# Fitting a nanobody to ribosomal protein uL24

The site on bacterial large ribosomal subunit protein uL24 mixes nonpolar side chains with lysines, glutamates and accessible backbone. A binder has to cover the greasy parts while leaving the polar groups satisfied.

Target: MAEQTKYQVKCKLVKGDEVVVLTGKSKGETGKIDRVSRKSGKVYVGGVNLAKRHTRPGTTSEEGGILDKAMPLDISNVALVDPKTKKPTRVGYKLQDGKKVRFAKASGTVLS

Starting nanobody: EVQLVESGGGLVQAGGSLRLSCVASGITVSKGSLAWYRQPPGNERDWVATISEVINFEADSVKGRFTVSRDNAKNTLYLQMNSLEPEDTATYYCWDKDNRIWGQGTLVTVSS

Modelled complex:
């Protein structure tokens, strides 16, 4: 029961959410979600899970050299950071003025 | 010119407590995203705790025993370690996410 509830919270993430990585090589790192890919079950988090990528001058608008590129993370491996408690939290839904809204379960704070 | 200097490590009996300090220069601790990591002998670095303006929490493995905090007037990051176990033996490092700078580390040895 408790394990199932924890994983449901991670499926409710959207662009702009502050998250923390819970497992893997980027464990403990934080950042804002740049993009969520529901088809692949991945998220891209700004400044997290960076990989070096060599680029050549003249093949893109970028200068050549070594550049950091954000690689995707599994959605199940990140958690929302509650804006009030500053700790990881599950995300819930509730009705507010007839509309379904997200809220951080730890503090009850409504998420946009 | 960013520098992080850890101190407060040493030899302690199981069940004891230590407080680690990380004095920062070249950054403002109150505005930074800072973390504690540890590296047990013969193992990879493992995340311990993170503190920033929007994050303040510890890894599950040390939750309830370790507390990350900071003193903005002294520009210092702290790790309070209670109920120490032999498994906590490691070199503890302060990490600045924004500049990707490590401190030199401070050794904690917990004897049984």
């Amino acid at each position: 029961m408790a394990e199932q509830t924890k994983y449901q919270v991670k499926c409710k993430l959207v662009k702009g959410d502050e998250v923390v990585v819970l497992t893997g090589k980027s464990k403990g790192e934080t950042g804002k979600i740049d993009r969520v890919s529901r088809k692949s079950g991945k998220v891209y988090v700004g400044g997290v899970n960076l990989a070096k990528r060599h680029t050549r001058p003249g093949t893109t608008s970028e200068e050549g050299g070594i550049l950091d590129k954000a690689m995707p993370l599994d959605i199940s491996n990140v958690a929302l950071v509650d804006p009030k408690t500053k700790k990881p939290t599950r995300v819930g839904y509730k009705l507010q003025d007839g509309k379904k809204v997200r809220f951080a379960k730890a503090s009850g704070t409504v998420l946009s | 010119e960013v520098q992080l200097v850890e101190s407060g490590g040493g030899l302690v009996q199981a069940g004891g407590s230590l407080r680690l300090s990380c004095v920062a220069s070249g950054i403002t601790v109150s505005k930074g995203s800072l973390a504690w990591y540890r590296q047990p002998p013969g193992n990879e670095r493992d995340w311990v705790a993170t503190i920033s303006e929007v994050i303040n929490f510890e890894a599950d493995s040390v939750k309830g025993r370790f507390t990350v905090s900071r003193d903005n007037a002294k520009n210092t990051l702290y790790l309070q370690m209670n109920s120490l176990e032999p498994e906590d033996t490691a070199t503890y490092y302060c990490w600045d996410k924004d500049n990707r700078i490590w401190g030199q580390g401070t050794l904690v040895t917990v004897s049984s």

All structures and binding effects here are computed, and none is measured. Numbering is sequential along each chain rather than by an antibody scheme. Every mutation is in the nanobody, and each design is made from and compared with the reference, the best design so far.

## 1. I55W+N56Y+F57Y+R100L

In CDR2, I55 packs against target T30 and V81, N56 hydrogen-bonds with target K86 and K87, and F57 rests on target V20, K87 and P88. R100, in CDR3, only grazes the target. Relative to the reference, these mutations make a far poorer predicted binder. No reliable pose emerges. The added CDR2 bulk may crowd the interface, but no single mutation can be blamed.

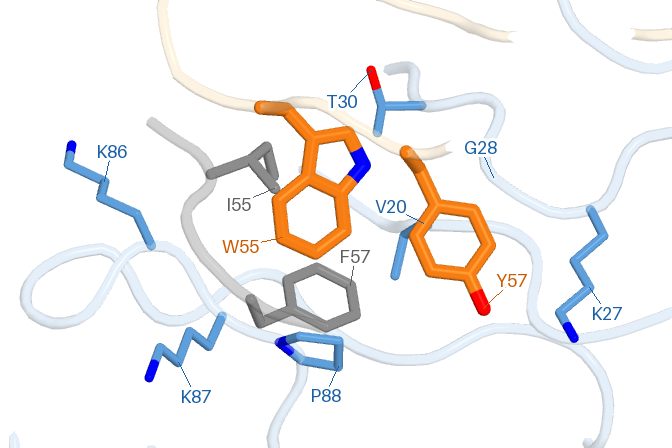
I55W and F57Y near target V20, T30, K87 and P88, with old side chains gray, new ones orange and target residues blue. Each close-up shows one of several predicted models, with close polar atoms joined by dashes; some don't hold up in repeat predictions, and the text doesn't count them.

## 2. I55L

I55 meets target T30 and V81 with a β-branched side chain. The I55L variant is predicted to be less able to bind. Its pose is uncertain. Leucine is the same size but branches farther out, so shape may matter here.

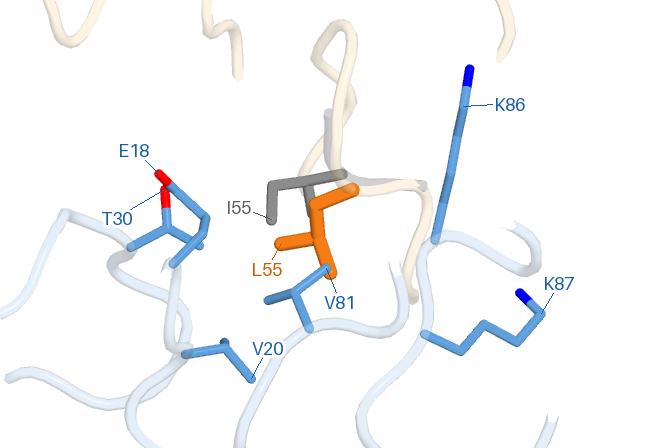
I55L beside target V20, T30 and V81.

## 3. V54P

V54, in CDR2, leans on target E18. After V54P, the nanobody is expected to bind much more loosely. The model finds no convincing placement. Proline removes an amide hydrogen and restricts the backbone, possibly distorting CDR2.

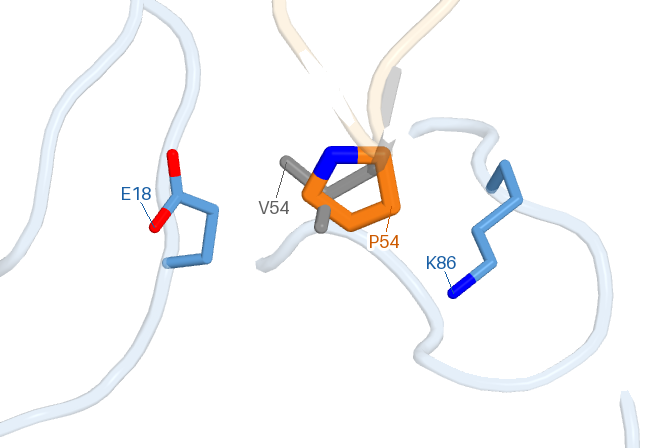
V54P near target E18 and K86.

## 4. N56W

N56 packs on target K86, pairs with it backbone to backbone, and makes a backbone hydrogen bond to target K87. N56W gives a much poorer predicted binder than the reference. No dependable pose remains, perhaps because an indole cannot fit where the backbones meet.

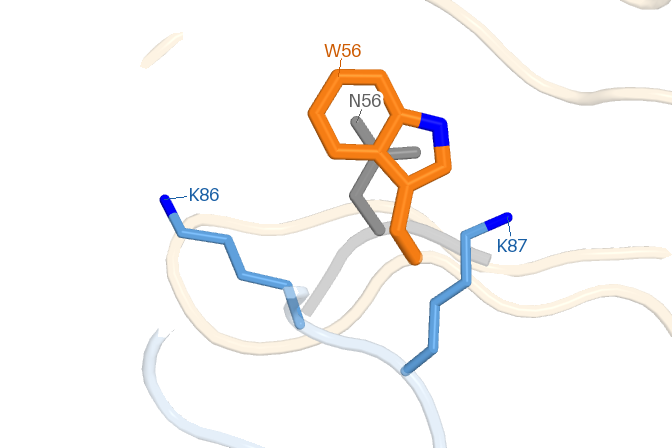
N56W beside target K86 and K87.

## 5. N56Y

Tyrosine replaces the same asparagine against target K86 and K87. The N56Y variant is modelled as far less able to bind. The pose is again unresolved, suggesting that large rings suit this position badly, even with a polar tip.

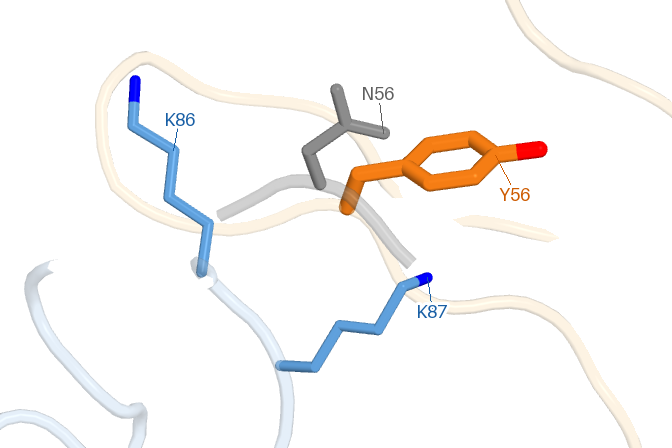
N56Y with target K86 and K87.

## 6. N56R

N56 is a neutral contact for two target lysines, K86 and K87. After N56R, predicted binding is looser. There is no trustworthy pose to inspect, though a long cation beside those lysines could be repelled.

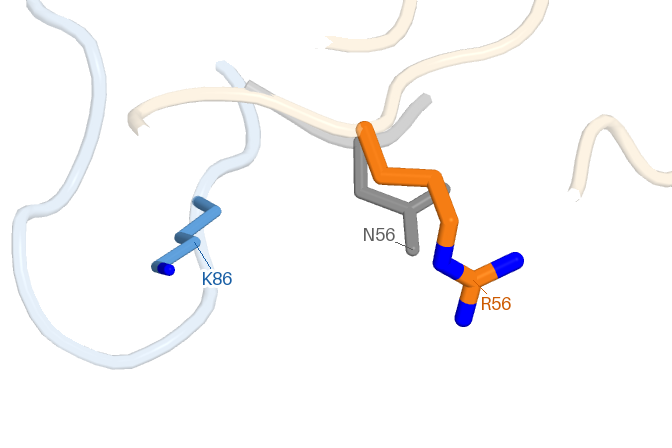
N56R next to target K86.

## 7. I55V

This mutation trims a methyl group from I55, which contacts target T30 and V81. I55V makes a better predicted binder and becomes the reference. V55 keeps both contacts, while nanobody R100 gains a salt bridge with target D68. The smaller side chain may let the nanobody settle differently.

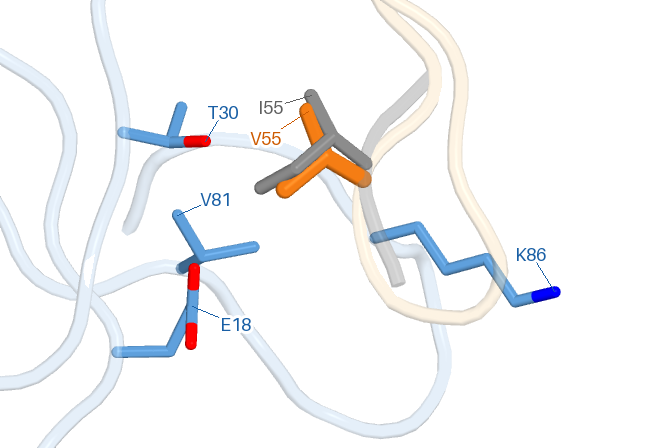
I55V against target T30 and V81.

## 8. S33R+V54R+V55L+R100P

S33, in CDR1, brushes target T30. V54 contacts target E18, V55 contacts target T30 and V81, and R100 pairs with target D68 while lying near the like charge of target K52. This variant is predicted to be far less able to bind. No credible pose is found. Two new arginines and the removal of a salt bridge are possible, inseparable causes.

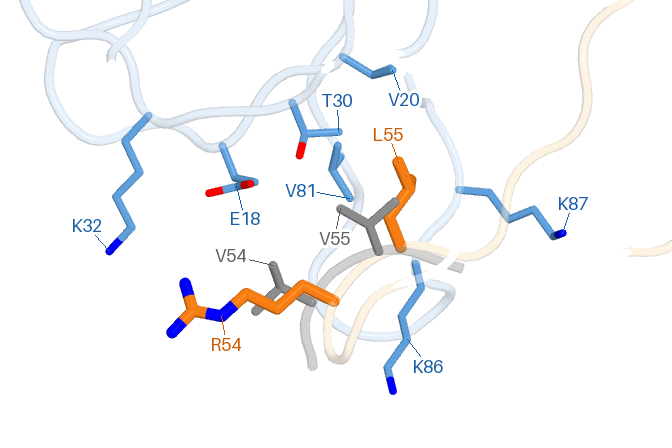
V55L and V54R near target E18, T30, K32 and V81.

## 9. N56Q

N56 still packs on target K86 and hydrogen-bonds with it and target K87. After N56Q, the nanobody is expected to bind about as before, and the reference stands. Q56 keeps only the backbone pairing with K86. That bond, accompanied by a neutral amide side chain, may be what matters most.

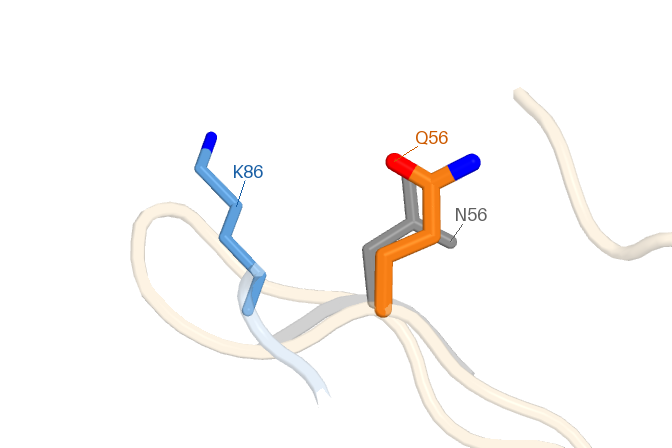
N56Q beside target K86.

## 10. V55L+N56Q+F57W+D98N

V55 touches target T30 and V81, N56 bonds with target K86 and K87, and F57 covers target V20, K87 and P88. D98, in CDR3, has no lasting contact. Together the mutations make a better predicted binder, and all four enter the reference.

L55 adds target V20, and Q56 keeps both hydrogen bonds. W57 holds target V20 and P88, leaves K87 and reaches L22 and G28. N98 still has no stable partner. Nanobody K97 moves its hydrogen bond from the backbone of target T30 to that of G47. Broader nonpolar coverage plausibly helps, though credit cannot be assigned. Leucine fared worse in design 2, so its fit may depend on its neighbors.

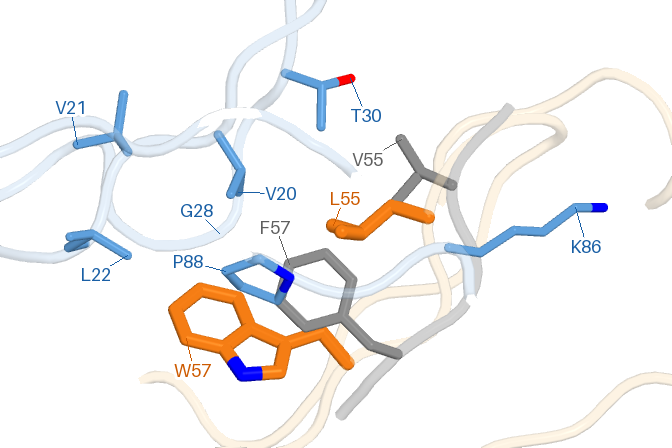
F57W and V55L among target V20, L22, G28, T30 and P88.

## 11. L55Y

L55 sits against target V20, T30 and V81. The L55Y variant is computed to be much less able to bind. It has no well-defined pose, and a rigid ring is probably too large for this spot.

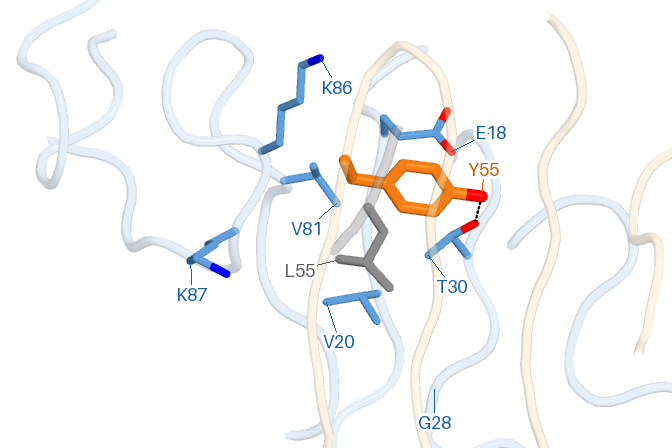
L55Y near target V20, T30 and V81.

## 12. L55M

Methionine replaces the branched L55 on target V20, T30 and V81. After L55M, predicted binding is far looser. M55 touches all three, although nanobody K97 loses its bond to the target G47 backbone. These contacts hardly explain so large a drop; a flexible, unbranched chain may pack less snugly.

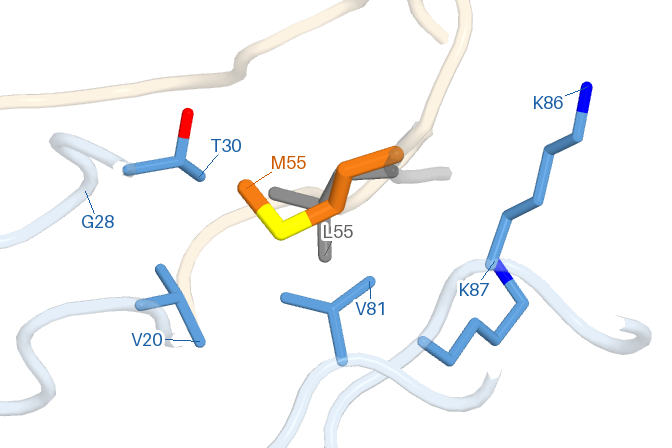
L55M against target V20, T30 and V81.

## 13. L55A

This mutation shortens L55, the contact for target V20, T30 and V81, to a methyl group. L55A makes a far poorer predicted binder than the reference. A55 only skims target T30, V81 and K86, probably leaving the patch underfilled.

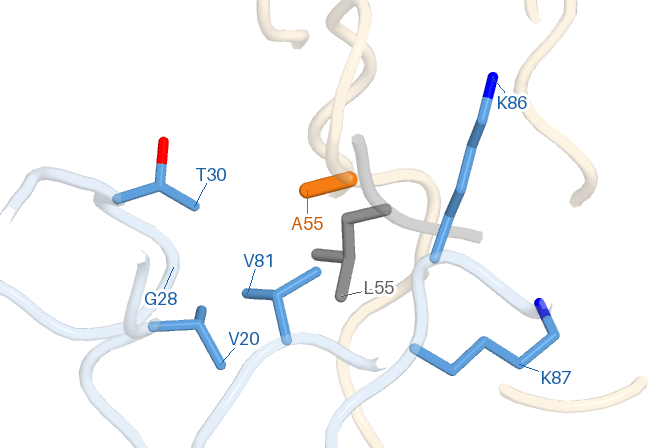
L55A facing target V20, T30, V81 and K86.

## 14. L55V+W57Y+E58Q+K97E

L55 and W57 together cover target V20, L22, G28, T30, V81 and P88. E58 grazes target K87, while K97 packs on target E29 and bonds to the G47 backbone. The variant is predicted to be far less able to bind. No pose is reliable. Reduced packing and a new negative charge near E29 could both contribute.

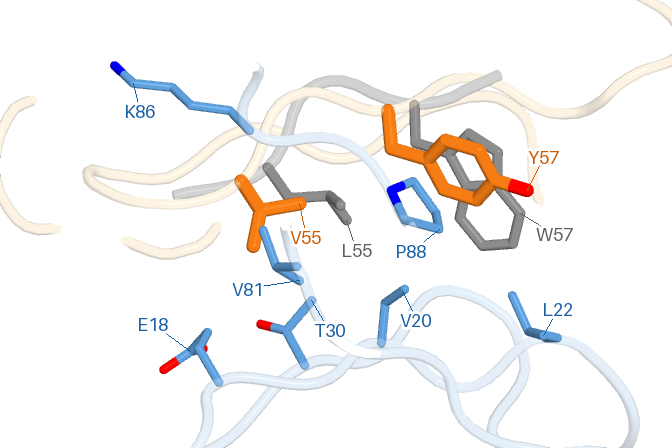
L55V and W57Y near target V20, L22, V81 and P88.

## 15. K97Y

K97 lies along target E29 and hydrogen-bonds to the target G47 backbone. After K97Y, the nanobody is expected to bind tighter, and this becomes the reference. Y97 bonds to the backbone of target K27 and packs on G28 and E29. A ring likely suits the flat surface that glycine exposes.

Nearby, nanobody T50 trades a hydrogen bond to the target G28 backbone for packing on that residue. Nanobody W57 gains target K27, and nanobody W47 loses target G28.

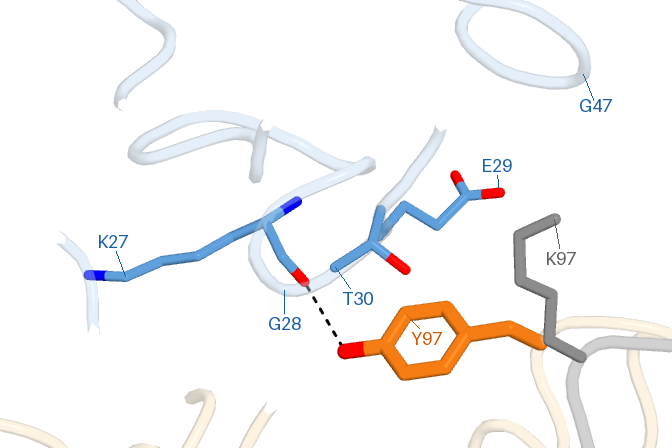
K97Y beside target K27, G28 and E29.

## 16. V54A

V54 now packs on both target E18 and T30. Relative to the reference, V54A makes a poorer predicted binder. A54 keeps E18 but loses T30, suggesting that valine's methyl groups provide useful reach.

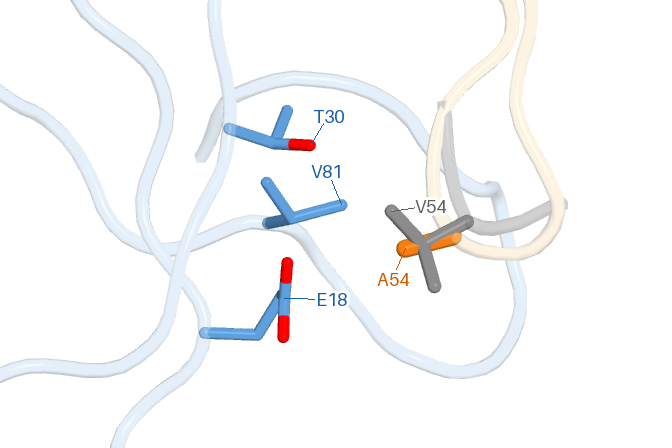
V54A near target E18 and T30.

## 17. T50N

T50, in CDR2, rests on target G28. The T50N variant is modelled as less able to bind. N50 hydrogen-bonds to the G28 backbone, but nanobody W57 no longer packs on that glycine. The new bond apparently does not repay the lost packing.

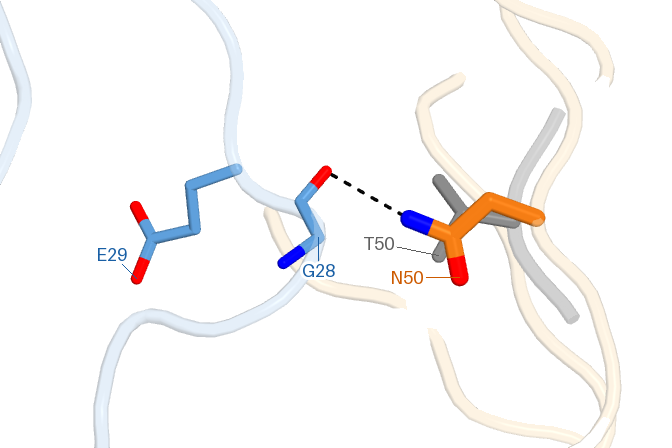
T50N beside target G28 and E29.

## What the predictions favor

Design 15 is the best overall, with a confidently modelled interface and far better predicted binding than the start. It carries I55L+N56Q+F57W+K97Y+D98N.

Final nanobody: EVQLVESGGGLVQAGGSLRLSCVASGITVSKGSLAWYRQPPGNERDWVATISEVLQWEADSVKGRFTVSRDNAKNTLYLQMNSLEPEDTATYYCWDYNNRIWGQGTLVTVSS

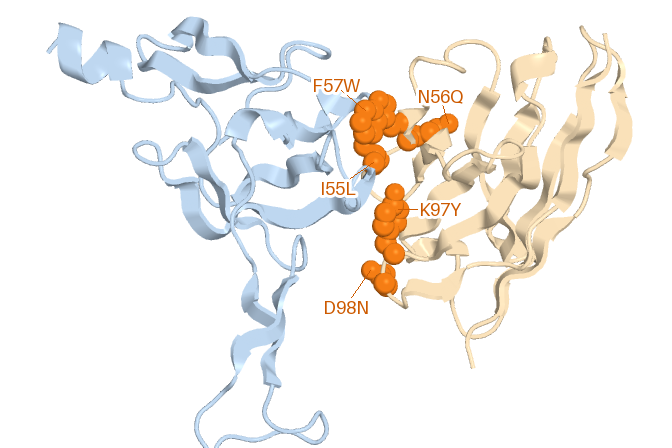
The final complex, with the target pale blue, the nanobody pale orange and side chains that differ from the start as orange spheres.

CDR2 carries most of the interface. The predictions favor a branched aliphatic residue at nanobody position 55 against target V20, T30 and V81, with the best choice depending on its neighbors. Position 56 suits asparagine or glutamine, preserving the backbone pairing with target K86. Tryptophan at 57 spans target V20, L22, K27, G28 and P88, though it was never tested alone.

Around target K27, G28 and E29, the predictions favor close packing from tyrosine at 97 and threonine at 50, with nanobody W47 also resting on K27. Valine suits position 54, flanking target E18 and T30. Nanobody E53 adds a backbone hydrogen bond to target K86, and E58 a salt bridge with target K87.

The choices to avoid are proline or alanine at 54; tyrosine, methionine or alanine at 55; large aromatics or arginine at 56; and asparagine at 50.